The target is the IrrE N-terminal-like domain-containing protein from Desulfosporosinus metallidurans.

Target sequence: MIKGRTNWTIAHELGHIILNHFIEFDIDNLNDEEHDILDREAEIFARELLMPREWVKSNCEHPLTISILAKLKNLFDVSWQAITYRLDELNIYSKDYVLSLHEARKIEKET

Starting binder: MPSREERIRRAVAFFRRFKEEQPDDYEDFLAALDAALDDDDDDDEDDIYRELYRRFFGPHADLLDD

Predicted complex (target, then binder):
Amino acid sequence: MIKGRTNWTIAHELGHIILNHFIEFDIDNLNDEEHDILDREAEIFARELLMPREWVKSNCEHPLTISILAKLKNLFDVSWQAITYRLDELNIYSKDYVLSLHEARKIEKET
Amino acid sequence: MPSREERIRRAVAFFRRFKEEQPDDYEDFLAALDAALDDDDDDDEDDIYRELYRRFFGPHADLLDD
Repeated sequence: MIKGRTNWTIAHELGHIILNHFIEFDIDNLNDEEHDILDREAEIFARELLMPREWVKSNCEHPLTISILAKLKNLFDVSWQAITYRLDELNIYSKDYVLSLHEARKIEKET
Repeated sequence: MPSREERIRRAVAFFRRFKEEQPDDYEDFLAALDAALDDDDDDDEDDIYRELYRRFFGPHADLLDD
């Protein structure tokens, strides 16, 4: 049942299915380095499938706030870490900048 | 020679076309994938993934032996 799994898990496994066949690897005989390469490719596949580059760019309002970040997270139905990584990967906002927004909110909550 | 990122982007585009052009097969594929993942037998995942790919994305794989 798809509802019992995160979209990330499904998208990641789908990446293995689609990419492994296109690459024609013998996945039964992969060494550790080859496994890491395929796993990284499945992660890239999942990020592009779940958070399409053009949709991220068009829906990301500027300057970035926690409210905008939450909107993006809900739009794509991904984890906070995933959307943060994607913004940095696409060179829209650095990971450090996004983390600074979270840290500022955390400090305000504590006061 | 296409870059690794370009090959991955083409693979994503392929799957999106599959969803748009064959929505019933898309739903069947997701149901089959979810059922395969519920089996709890992680040792068979590679064989399951090859079968799913052949069933849903390579309909003429057997005919390519010609």

All structures and outcomes here are computed, not measured by experiment.

## Candidate 1

Q: Suppose someone swapped M1P, L37M and G58E into the binder. Would that be a predicted upgrade?

A: Yes, and this becomes the running best. In helix 2, M37 keeps leucine's contacts with target R5 and E13 and also reaches T9. The two loop edits make no steady contact, and no edit can be credited alone.

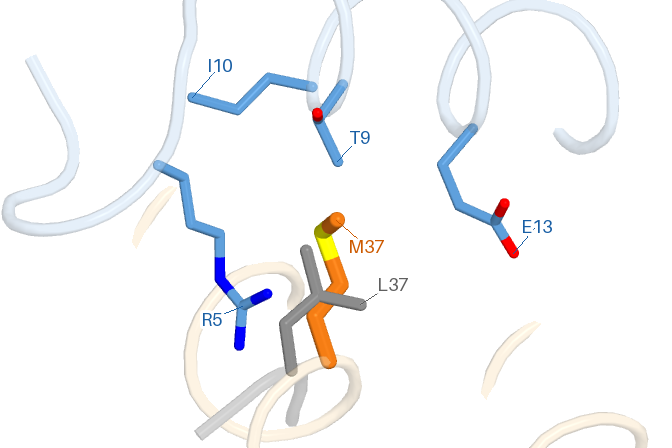
L37M beside target R5, T9, I10 and E13, with the old side chain gray, the new orange and the target blue. Only one of the repeated predictions is pictured each time, with dashes for its possible hydrogen bonds; the text goes by what most predictions agree on, which may be fewer bonds.

## Candidate 2

Q: Consider I8P and A11S. Do they raise, lower or preserve predicted binding?

A: They preserve it, and ties are not carried forward. In helix 1, P8 still meets target E41, I44 and F45 but releases L19, which S11 picks up, perhaps compensating.

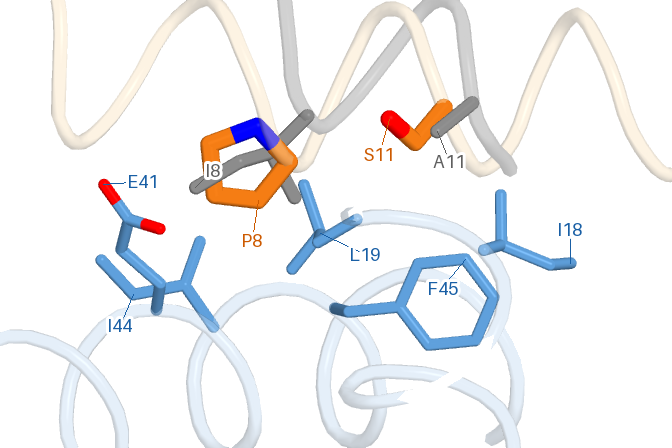
I8P and A11S near target L19, E41, I44 and F45.

## Candidate 3

Q: What do E5L and V12K do to predicted affinity?

A: They lower it sharply, leaving no reliable model of the complex, and are dropped. Binder E5 has no steady partner, but V12 nestles against target F45, E48 and L49. A long, charged lysine probably fits that largely nonpolar spot poorly.

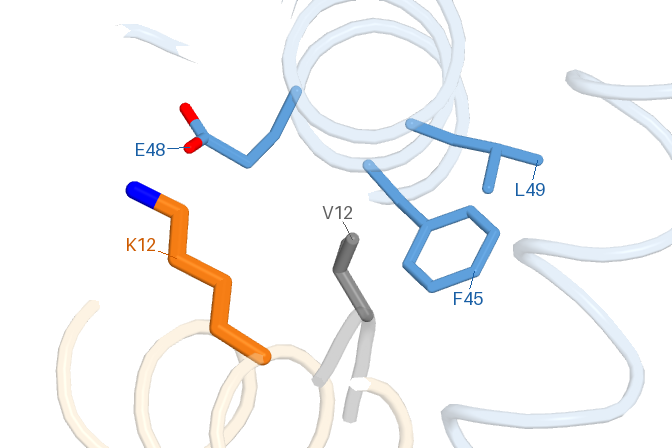
V12K with target F45, E48 and L49.

## Candidate 4

Q: Would swapping in F15V, L33F and D34Q be a predicted upgrade?

A: No, more of a wash. V15 keeps target L14 and L49 and adds I18 and F45, while F33 settles against target I10, E13 and I17. Q34 trades a salt bridge with target R5 for a hydrogen bond to K3's backbone. Gains and losses may cancel.

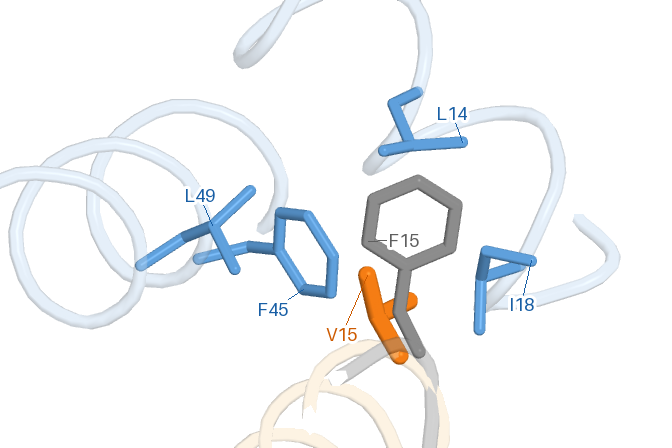
F15V among target L14, I18, F45 and L49.

## Candidate 5

Q: Consider F15R and D46R. Do they raise, lower or preserve predicted binding?

A: They preserve it. R15 lies against target L14, I18 and L49, plausibly using its nonpolar stem. In helix 3, R46 turns a like-charge pairing with target D28 into a salt bridge, but loses target F22.

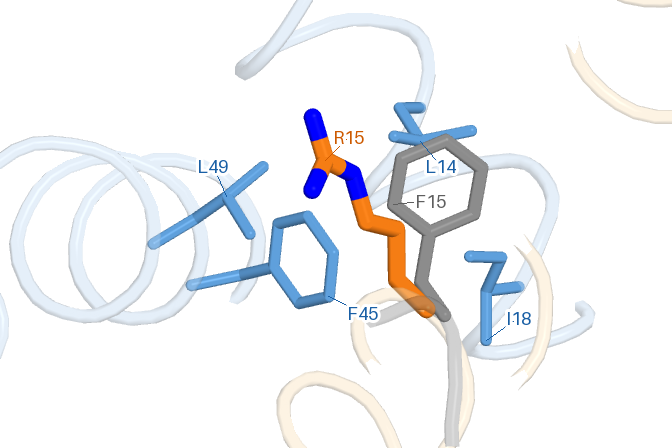
F15R near target L14, I18, F45 and L49.

## Candidate 6

Q: What do A11T, F29Y and R50Y do to predicted affinity?

A: It falls steeply, with no trustworthy bound arrangement, so they are discarded. In the running best, A11 touches target F45, F29 touches L14, and R50 meets I23 and hydrogen-bonds to F22's backbone. Crowding, a buried hydroxyl or losing that bond could each be responsible.

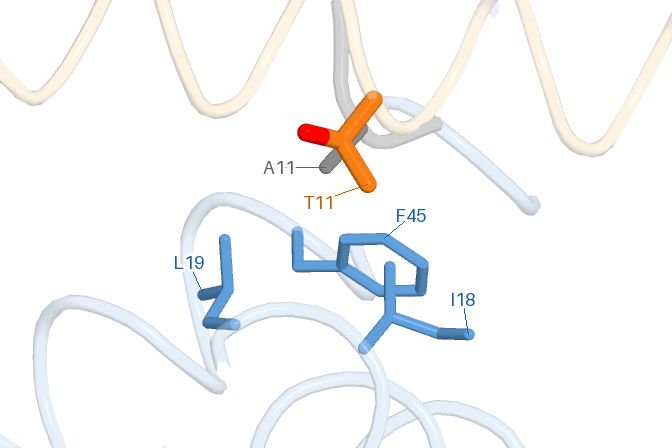
A11T beside target I18, L19 and F45.

## Candidate 7

Q: Suppose someone swapped in D34E, M37L and Y49F. Is an upgrade predicted?

A: No, a wash. E34 and L37 both give up target R5 and touch I10 instead. F49 retains target I17 and F22, which suggests the ring suffices for that packing.

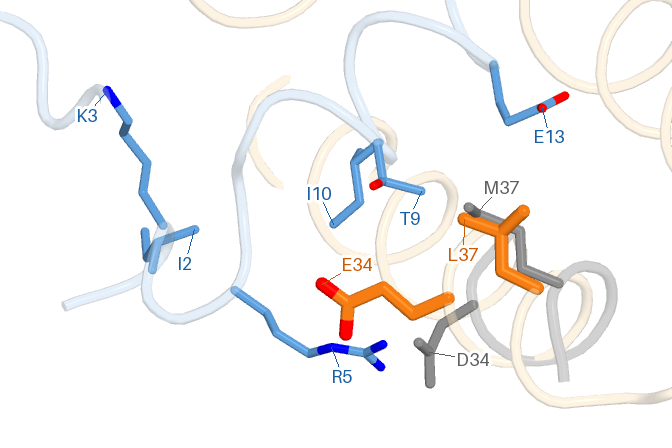
M37L and D34E near target I2, R5, I10 and E13.

## Candidate 8

Q: Consider R54K. Does it raise, lower or preserve predicted binding?

A: It preserves it. Binder R54 only grazes target I23, and lysine finds no steady partner, so there seems little to lose.

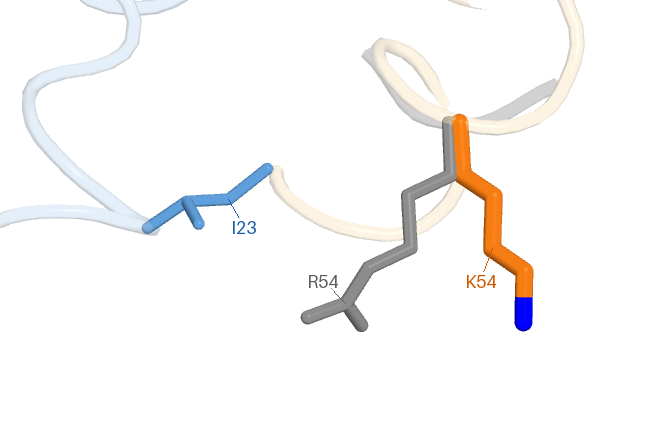
R54K near target I23.

## Candidate 9

Q: What does R4M do to predicted affinity?

A: Nothing meaningful. Methionine still rests against target E41 but cannot form arginine's salt bridge, so that charge pair appears dispensable.

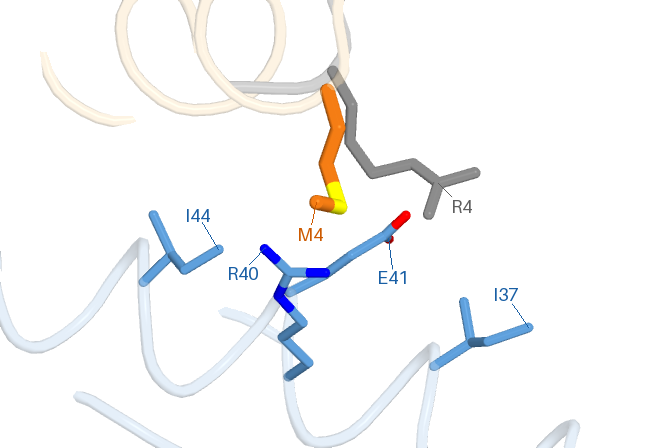
R4M beside target I37, R40, E41 and I44.

## Candidate 10

Q: Would swapping in F15Y, I48R and D66N be a predicted upgrade?

A: Yes, giving a new running best. Y15 keeps an aromatic ring against target L14 and L49 and adds I18. Binder R48 and N66 have no steady partners. Tyrosine may help, but V15 and R15 also reached target I18 in candidates that only tied.

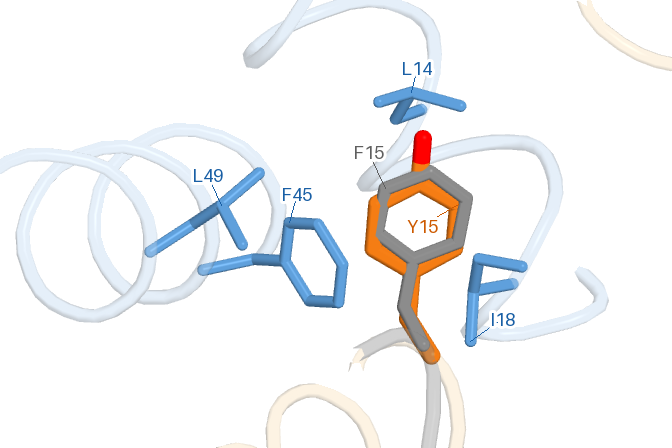
F15Y among target L14, I18, F45 and L49.

## Candidate 11

Q: Consider V12W, Y15L and M37E. Do they raise, lower or preserve predicted binding?

A: They lower it greatly, leaving no dependable pose, and are dropped. Tryptophan may overfill valine's place beside target F45 and L49, while binder E37 would bring negative charge near target E13. The effect of Y15L cannot be separated out.

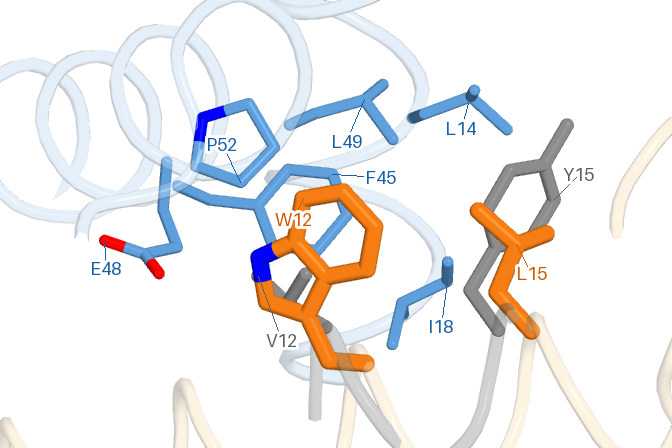
V12W and Y15L near target L14, F45, E48 and L49.

## Candidate 12

Q: What do I8A and L33V do to predicted affinity?

A: They lower it, so the running best stands. A8 keeps target I44 and F45 but no longer reaches L19 or E41, whereas V33 retains target I2 and L14. Thinner hydrophobic packing is a likely cost.

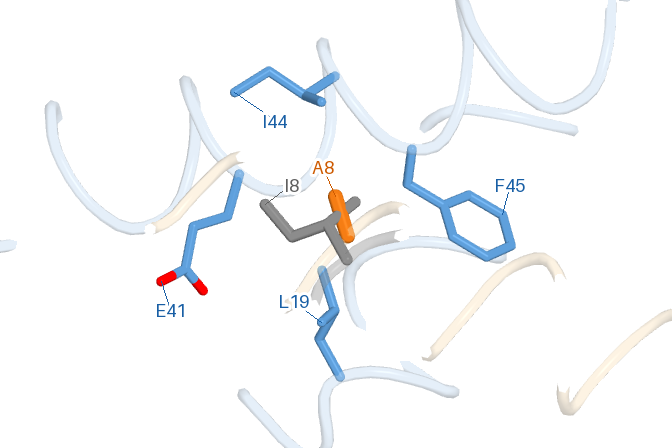
I8A facing target L19, E41, I44 and F45.

## Candidate 13

Q: Suppose someone swapped in E5H, R7Y and F57W. Is an upgrade predicted?

A: No, they roughly break even. H5 leans on target I44 and hydrogen-bonds to E48. Y7 exchanges a salt bridge with target E41 for contact with L19, and W57 keeps target I18 but loses I17.

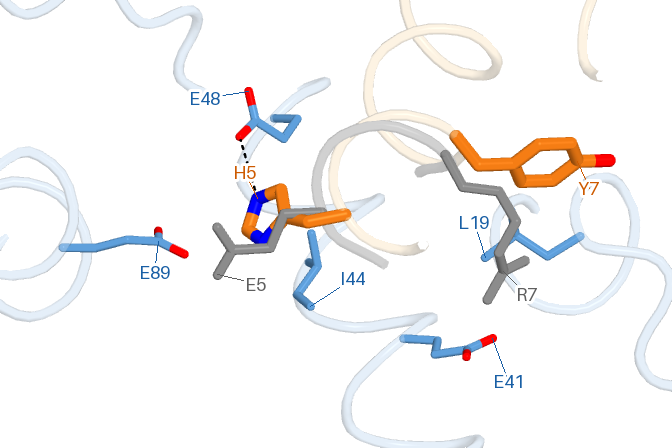
E5H and R7Y near target L19, E41, I44 and E48.

## Candidate 14

Q: Consider I8Y and R9I. Do they raise, lower or preserve predicted binding?

A: They lower it substantially and are set aside. Y8 gains a hydrogen bond to target E41 but loses F45, while position 9 shifts from target E48 to R53. The lost F45 packing may matter, since P8 and A8 both kept it and their candidates fared better.

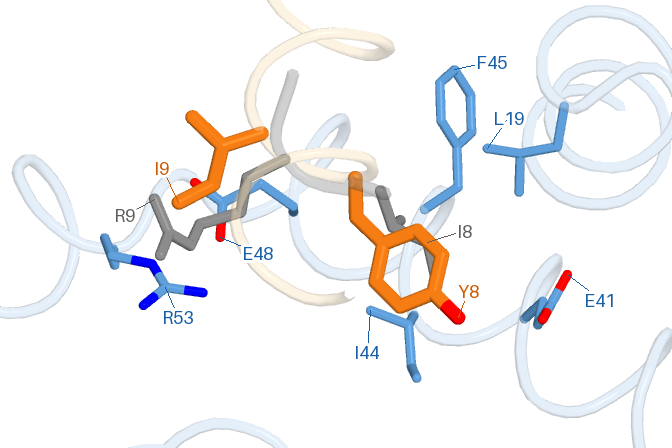
I8Y and R9I near target E41, F45, E48 and R53.

## Candidate 15

Q: What do D38E, D46F and Y49V do to predicted affinity?

A: They lower it and are not kept. E38 loses the salt bridge to target R5, and V49 the hydrogen bond to target E13. F46 removes a negative charge near target D28 and still touches F22 and I27, apparently without making up the difference.

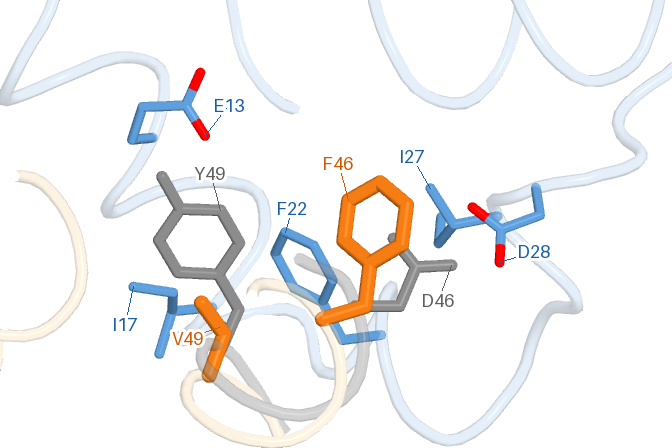
D46F and Y49V beside target E13, I17, F22, I27 and D28.

## Candidate 16

Q: Would swapping in R9Y be a predicted upgrade?

A: No, a wash. Tyrosine keeps target E48 and adds R53, while binder R7 loses its salt bridge to target E41. This polar site appears tolerant.

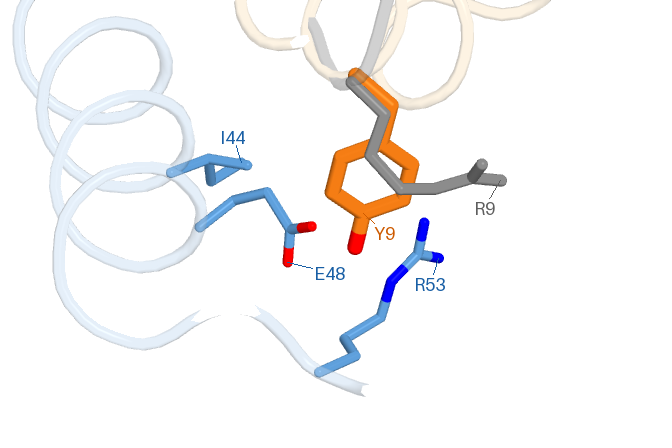
R9Y near target I44, E48 and R53.

## Candidate 17

Q: Consider V12A. Does it raise, lower or preserve predicted binding?

A: It raises it and joins the running best. Alanine keeps target F45, E48 and L49, while binder L52, R54 and L64 gain target I17, I23 and I18, respectively. A smaller side chain may let the binder seat more snugly, consistent with the poor K12 and W12 candidates.

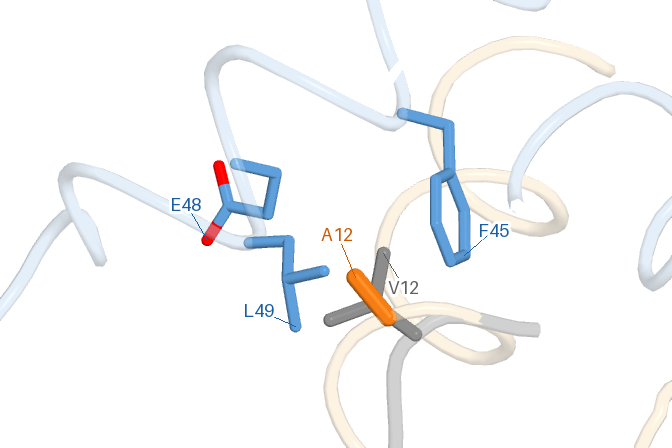
V12A against target F45, E48 and L49.

## Candidate 18

Q: What do Y26E and E45R do to predicted affinity?

A: They raise it, and both are kept. Neither new residue steadily touches the target, but replacing binder E45 removes a negative charge near target E13, plausibly easing repulsion. Binder Y49 also regains its hydrogen bond to E13. Y26E's share is unknown.

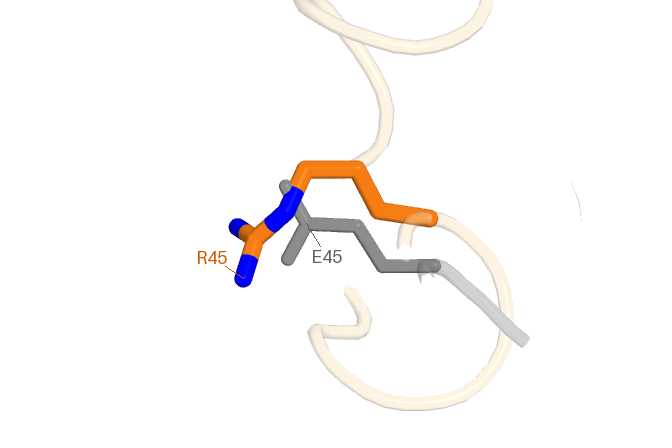
E45R, with no target residue close enough to draw.

## What the target wants

The overall best is candidate 18, predicted to bind far better than the start. It carries M1P, V12A, F15Y, Y26E, L37M, E45R, I48R, G58E and D66N.

Final binder: PPSREERIRRAAAFYRRFKEEQPDDEEDFLAALDAAMDDDDDDDRDDRYRELYRRFFEPHADLLDN

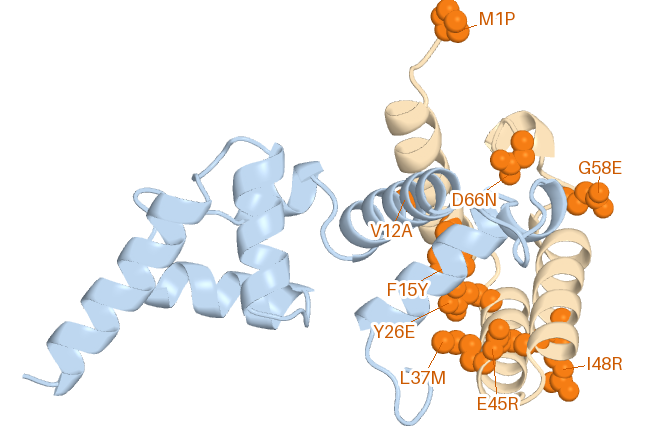
The final complex, with the target pale blue, the binder pale orange and changed side chains as orange spheres.

The predictions favor a closely fitted, hydrophobic helix 1 against target L14, L19, I44, F45 and L49. That means isoleucine at binder position 8, small residues at 11 and 12, and tyrosine at the more forgiving 15. Alanine at 12 is the only gain traced to a single edit.

In helix 2, they favor keeping F29 against target L14, with D34, M37 and D38 around target R5. In helix 3, binder Y49, Y53 and F57 cover target I17, Y49 hydrogen-bonds to target E13, and R50 holds target F22. Binder positions 4, 9 and 54 each tolerate a substitution.

Judging from edits made in combination, the predictions disfavor bulk at binder position 12, alanine or tyrosine at 8, and acidic side chains near target E13.